A valine sits on a helix of octopus lysozyme, with two leucines beside it. This hydrophobic patch, bordered by loops and charged side chains, is where our nanobody is modelled to bind. None of these binders has been made or tested, so every structure and every effect on binding is a prediction.

Target sequence: MLKQLTVLAVLFITCLAAKRKFAGGPIPQDCLECMCQVESNCSVTLCKHGTGCGYFHLTFEEWIECGRLFGSWQKCANDLKCSSNCVQLYVVLYNYRCGVHTCEHFARTFNGGPENCQEDSTLPYWRKISKCLKYQ

Starting nanobody: QVQLVESGGGLVQAGGSLRLSCAASGFTSNRYVTAWYRQAPGKEREWVAAINPATGITKYADSVKGRFTISRDNAKNTVYLQMNSLKPEDTAVYYCYVVLGDEYWGQGTQVTVSA

Modelled complex:
């Protein structure tokens, strides 16, 4: 009885891990889904110099800071796992200034950058994310 | 299996130094951001420093800036935290943290700074 429940619990946990759409990290999957939807309607895009690219509108500079994954900004930005890994790494590097580990603060850090994560200019972005979270 | 193992903690008098190590194994790449966090008794876990070995970027919490240095030995796949001019408020369990596809935590190493 107890051993059988333990085996089922282990199998359930491994099955859930295999279904992740985005890279793991401090940002929850539902938060990343809504960021993806708000940034790009969760779709690939053409990359243009001076703007963001792909699922999360990842800038060239953000891709460099993420470690130049895939050896190509365009390839990484247009890959769900690679681009979301860059978003996860960005908040690891920069969310410390806001000090709070919620979807709101993660999203506002990514939108406004390390110095502006509590600025009112990030609230319109957060309101879109918040609305998306409500209807998930 | 991915593993992060911290070492180098201990008891030290205020003004002293310690070097923490975070040895990583089981990762498919050595180009990943590593951060140090710490947790003092009764407090939330707090970010301390981070290094991106692919870019050389290092970042520090204001409370440790100028006293702590994060570095990496790529050949040993090991990140270090050199802690100088230690203060009693630096007393905490120090954790190594990596995000590469998923998040990974070390077991922690205790640092105790006596007055």
């Amino acid at each position: 009885m107890l051993k059988q429940l333990t085996v089922l619990a282990v199998l359930f946990i491994t099955c859930l891990a295999a279904k992740r759409k985005f890279a793991g990290g401090p940002i929850p999957q539902d938060c990343l889904e809504c960021m993806c939807q708000v940034e790009s309607n969760c779709s690939v895009t053409l990359c243009k110099h001076g703007t963001g690219c792909g699922y999360f509108h990842l800038t060239f500079e953000e891709w460099i800071e993420c470690g130049r994954l895939f050896g190509s900004w365009q390839k990484c930005a247009n890959d769900l796992k690679c681009s979301s890994n860059c978003v996860q790494l960005y908040v690891v590097l920069y969310n410390y200034r806001c000090g709070v580990h919620t979807c709101e603060h993660f999203a506002r850090t990514f939108n406004g950058g390390p110095e502006n994560c509590q600025e009112d200019s990030t609230l319109p972005y957060w309101r879109k994310i918040s609305k998306c979270l409500k209807y998930q | 299996q991915v593993q992060l193992v911290e070492s180098g903690g201990g008891l030290v008098q205020a003004g002293g130094s310690l070097r923490l190590s975070c040895a990583a194994s089981g990762f498919t790449s050595n180009r990943y951001v590593t951060a140090w966090y710490r947790q003092a008794p009764g407090k939330e876990r707090e970010w301390v420093a981070a290094i991106n070995p692919a870019t050389g970027i290092t970042k520090y919490a204001d409370s440790v800036k100028g006293r702590f240095t994060i570095s990496r030995d790529n050949a040993k796949n090991t990140v270090y935290l050199q802690m100088n001019s230690l203060k009693p408020e630096d007393t905490a369990v120090y954790y190594c943290y990596v995000v590469l596809g998923d998040e990974y935590w070390g077991q922690g190493t205790q640092v105790t700074v006596s007055a």

Numbering is sequential along each chain and follows no antibody scheme. At the start, the binder's Trp47 and Tyr97 meet that valine, target Val92, while its CDR3 loop also reaches target Arg20, Gly24, Gly25, Asn85 and Leu89. Each round makes one replacement in the baseline, the best design so far.

Round 1 is Ala35→Tyr in CDR1, where the alanine just grazes target Val92. Introducing it into the binder sharply lowers predicted affinity, so we keep alanine. The variant cannot be placed reliably on the target, probably because a large ring has no room so near the helix.

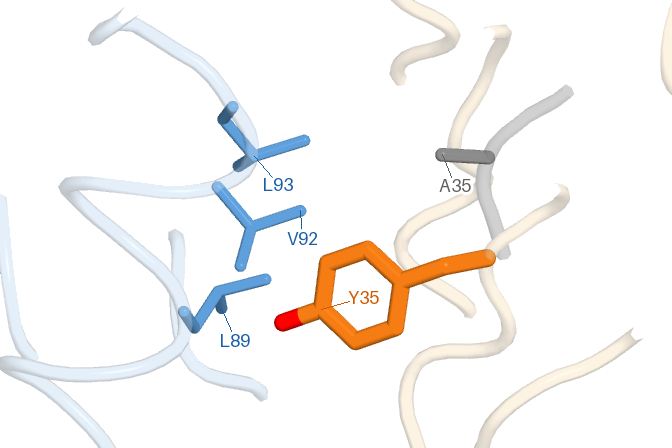
Ala35→Tyr, with the old side chain in gray, the new one in orange, and target Leu89, Val92 and Leu93 in blue. Dashes in these pictures mark polar contacts in a single prediction; only those that persist from model to model count as bonds in the text.

Round 2 concerns a CDR1 arginine with no lasting target contact. If we introduce Arg31→Asn, we see tighter predicted binding, and the variant becomes the baseline. Asn31 only brushes target Gly67, too little to explain the gain.

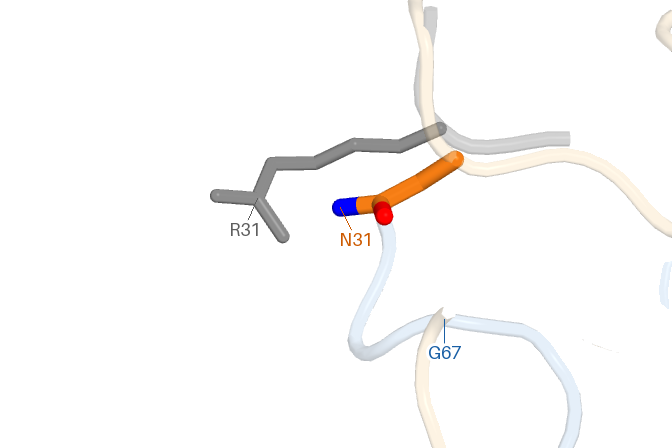
Arg31→Asn beside target Gly67.

Round 3 turns to CDR3, where Asp102 forms a salt bridge with target Arg20. Against the baseline, the Asp102→Asn variant roughly ties on predicted affinity, and aspartate stays. Asparagine hydrogen-bonds to the same arginine, and the packing around target Leu93 rearranges. A neutral polar partner seems sufficient for Arg20.

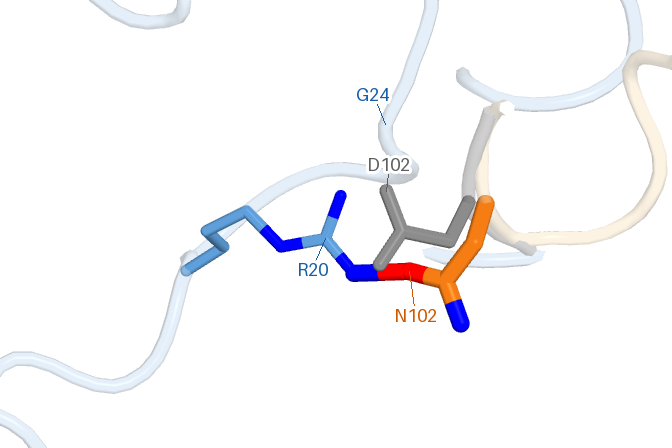
Asp102→Asn with target Arg20 and Gly24.

Round 4 is Tyr97→Trp, at a CDR3 position that rests against target Val92. This replacement greatly lowers computed affinity and is dropped. No dependable binding arrangement emerges, perhaps because the broader double ring does not fit the tyrosine's space.

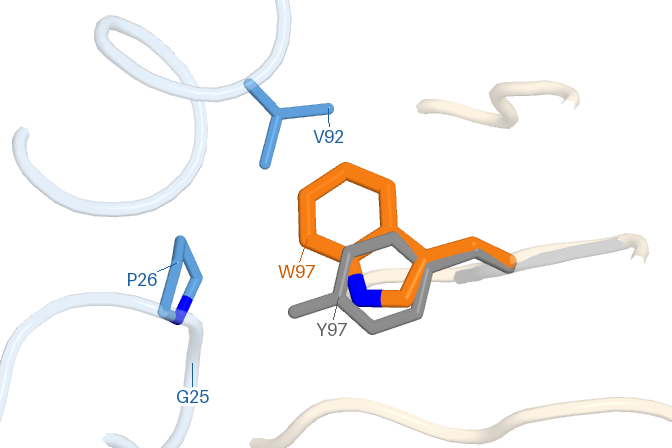
Tyr97→Trp, laid onto the earlier design's pose, with target Gly25, Pro26 and Val92.

Round 5 takes the same tyrosine on target Val92. If we introduce Tyr97→Val, we see much looser predicted binding, and the baseline stands. Again the binder has no reliable placement. Valine is hydrophobic but short and branched, which suggests that hydrophobicity alone is not enough here.

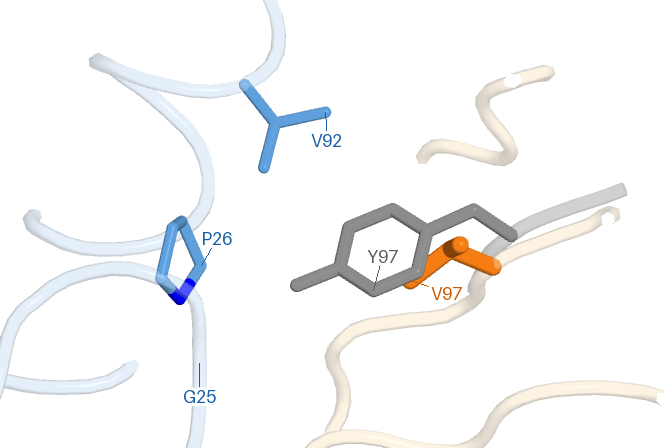
Tyr97→Val with target Gly25, Pro26 and Val92.

Round 6 trims that ring beside target Val92 to a methyl group. Against the baseline, the Tyr97→Ala variant loses heavily on predicted affinity. Ala97 holds no stable contact, and new packing elsewhere, on target Val92, Leu93 and Asn95, does not compensate. With larger and smaller replacements all losing, we infer that the site suits tyrosine's size and shape, and we keep it.

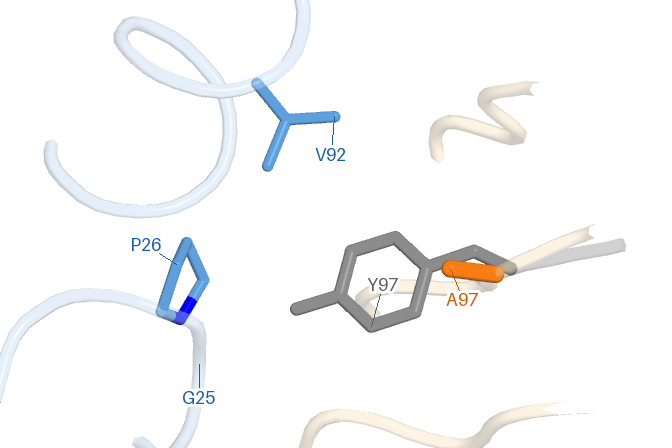
Tyr97→Ala with target Gly25, Pro26 and Val92.

Round 7 returns to the aspartate paired with target Arg20. Introducing Asp102→Trp into the binder lowers its expected affinity steeply, so it is discarded. Tryptophan lies against the arginine without a salt bridge or hydrogen bond. Since asparagine is tolerated, the likely cost is the missing polar interaction, the added bulk, or both.

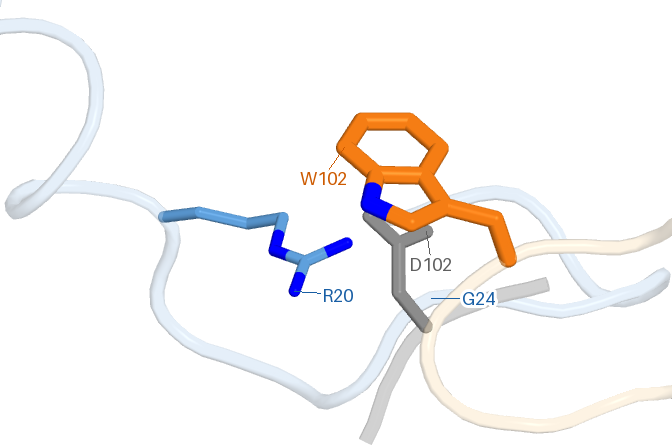
Asp102→Trp with target Arg20 and Gly24.

Round 8 moves to Gly101 in CDR3, whose backbone hydrogen-bonds to target Gly24 and Asn85. With Gly101→Tyr, we see tighter modelled binding, and this becomes the baseline. Both bonds survive, and the ring settles against target Lys81, Cys82 and Asn85. The binder's Ala50 and Ile57 also gain contact with target Leu93. The ring probably helps by covering helix surface that glycine leaves bare.

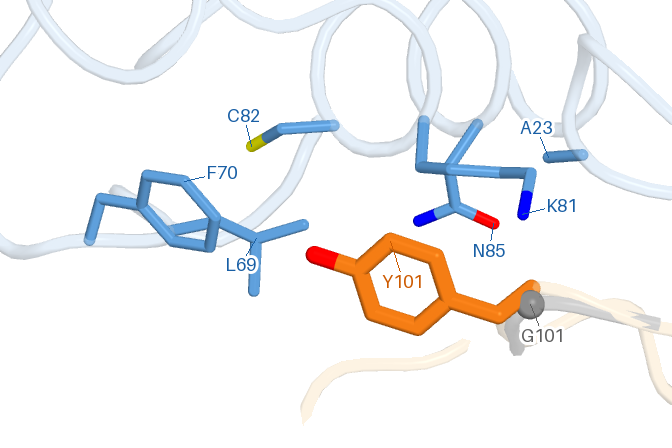
Gly101→Tyr with target Ala23, Leu69, Phe70, Lys81, Cys82 and Asn85.

Round 9 changes a CDR2 threonine that has no regular partner on the target. The Thr58→Ala variant about ties the baseline on predicted affinity and is not kept. The binder's Val99 gains packing on target Leu89, but alanine itself makes no stable contact, which may be why little changes.

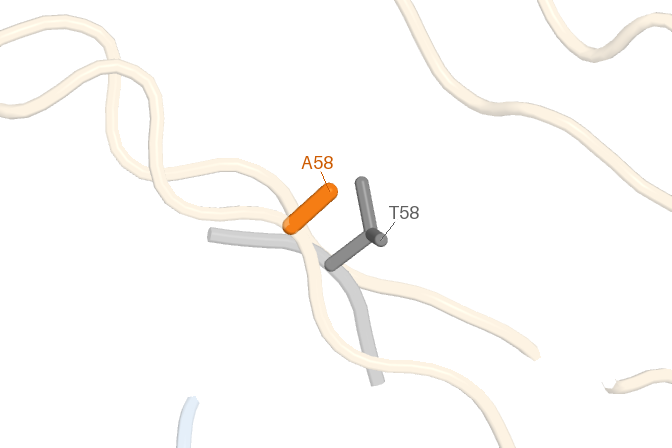
Thr58→Ala, with no target residue close enough to draw.

Round 10 repeats Asp102→Asn at the salt bridge to target Arg20, now with Tyr101 next door. Introducing it leaves computed affinity about the same, and aspartate remains. Once more a hydrogen bond to the arginine appears to stand in for the charge pair.

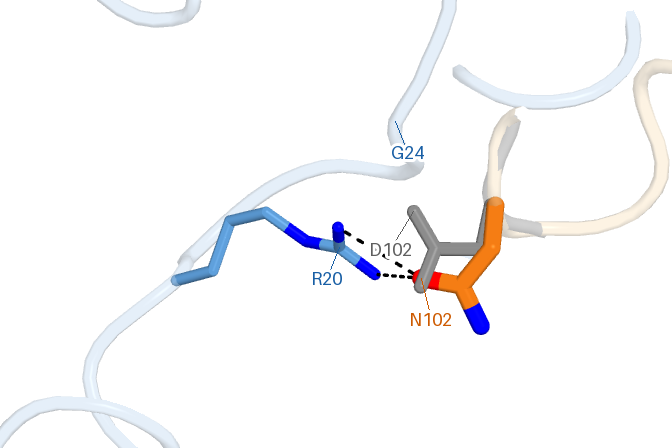
Asp102→Asn beside target Arg20 and Gly24.

Round 11 concerns Leu100 in CDR3, in faint contact with target Asn85. If we introduce Leu100→Met, predicted binding holds roughly steady, so leucine stays. Methionine only skims target Leu69 and Asn85, and neither side chain seems buried enough to matter much.

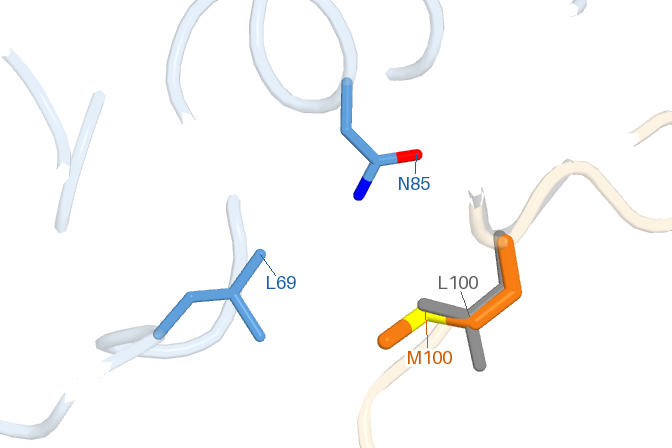
Leu100→Met with target Leu69 and Asn85.

Round 12 takes Glu103 in CDR3, which lies against target Gly25. Against the baseline, the Glu103→Tyr variant loses on predicted affinity and is set aside. Tyrosine meets the same glycine, and the binder's Ile57 and Val99 even gain packing, so the contacts do not explain the loss.

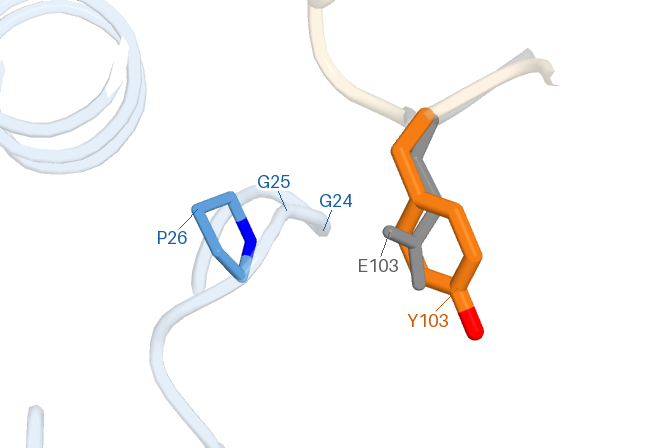
Glu103→Tyr with target Gly24, Gly25 and Pro26.

Round 13 is Tyr101→Asn, replacing the ring that covers target Lys81, Cys82 and Asn85. Introducing it lowers modelled affinity, and we retain tyrosine. The backbone bonds persist and another forms to target Arg20, but the ring's packing is gone, as is the contact of binder Val33 with target Val92. This supports the idea that the ring itself contributes.

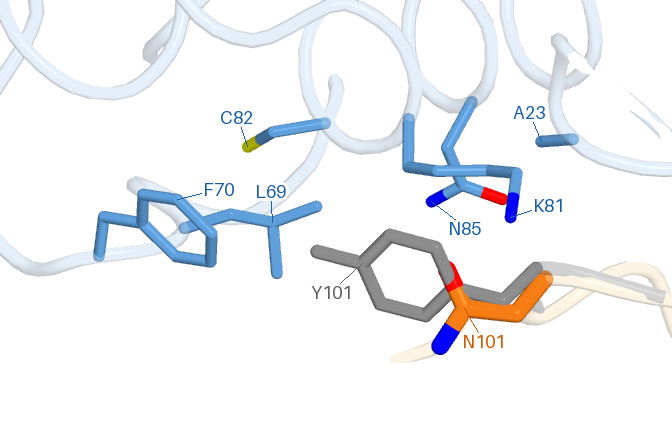
Tyr101→Asn with target Ala23, Leu69, Phe70, Lys81, Cys82 and Asn85.

Round 14 alters a CDR2 proline with no persistent target contact. If we introduce Pro53→Thr, we see tighter predicted binding, giving a new baseline. Threonine has no steady partner either. Elsewhere, binder Asn31 meets target Leu69, framework Tyr37 hydrogen-bonds to target Asn95 and His101, and binder Asn52 leaves target Leu93. Removing proline's backbone constraint may let the binder settle differently.

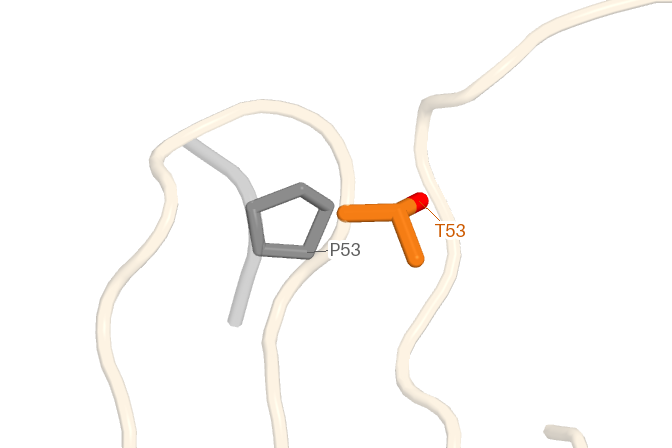
Pro53→Thr, with no target residue near enough to show.

Round 15 removes the hydroxyl from the ring lying on target Lys81, Cys82 and Asn85. Against the baseline, the Tyr101→Phe variant roughly ties on predicted affinity, and tyrosine stays. Phenylalanine preserves the packing and backbone bonds and adds one to target Arg20, so the hydroxyl looks dispensable. Binder Tyr37 loses its hydrogen bonds, which cautions us against crediting them for the previous gain.

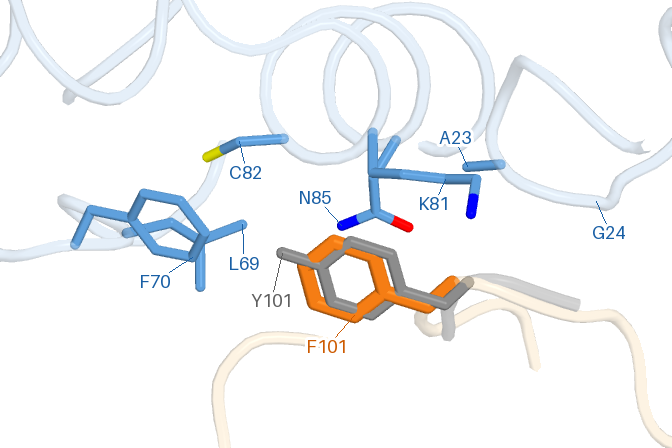
Tyr101→Phe with target Ala23, Gly24, Leu69, Phe70, Lys81, Cys82 and Asn85.

The best design is therefore Arg31→Asn/Pro53→Thr/Gly101→Tyr. It is predicted to bind far better than the starting nanobody, and its interface is modelled with confidence.

Final sequence: QVQLVESGGGLVQAGGSLRLSCAASGFTSNNYVTAWYRQAPGKEREWVAAINTATGITKYADSVKGRFTISRDNAKNTVYLQMNSLKPEDTAVYYCYVVLYDEYWGQGTQVTVSA

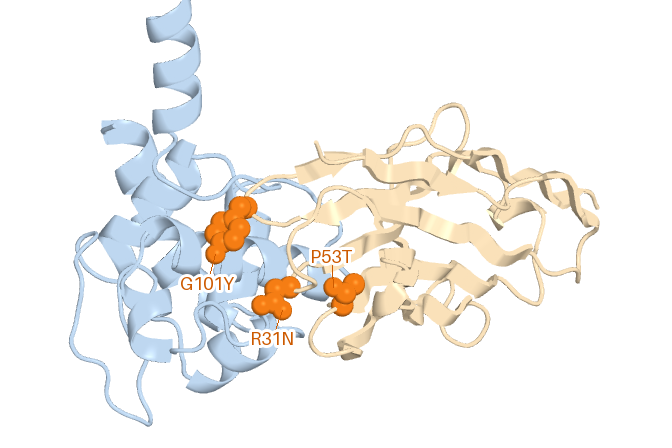
The whole final complex, with the target in pale blue, the binder in pale orange, and the side chains that differ from the start as orange spheres.

What does this target want from a binder? The predictions favor hydrophobic cover for its Leu89, Val92 and Leu93, supplied mainly by the binder's Val33, Ala50, Ile57, Tyr97 and Val99. Around this core, binder Trp47 and Asn52 hydrogen-bond to the target's backbone, and binder Asp62 pairs with target Arg97, although no round varies these three.

Among the binder positions explored, the predictions favor a small residue at 35, tyrosine at 97, a tyrosine or phenylalanine ring at 101, and aspartate or asparagine at 102 to face target Arg20. They also prefer Asn31, Thr53 and Glu103, for less clear reasons, and tolerate the replacements tried at 58 and 100. They argue against bulky rings at 35, 102 and 103, against resizing Tyr97, and against giving up the ring at 101.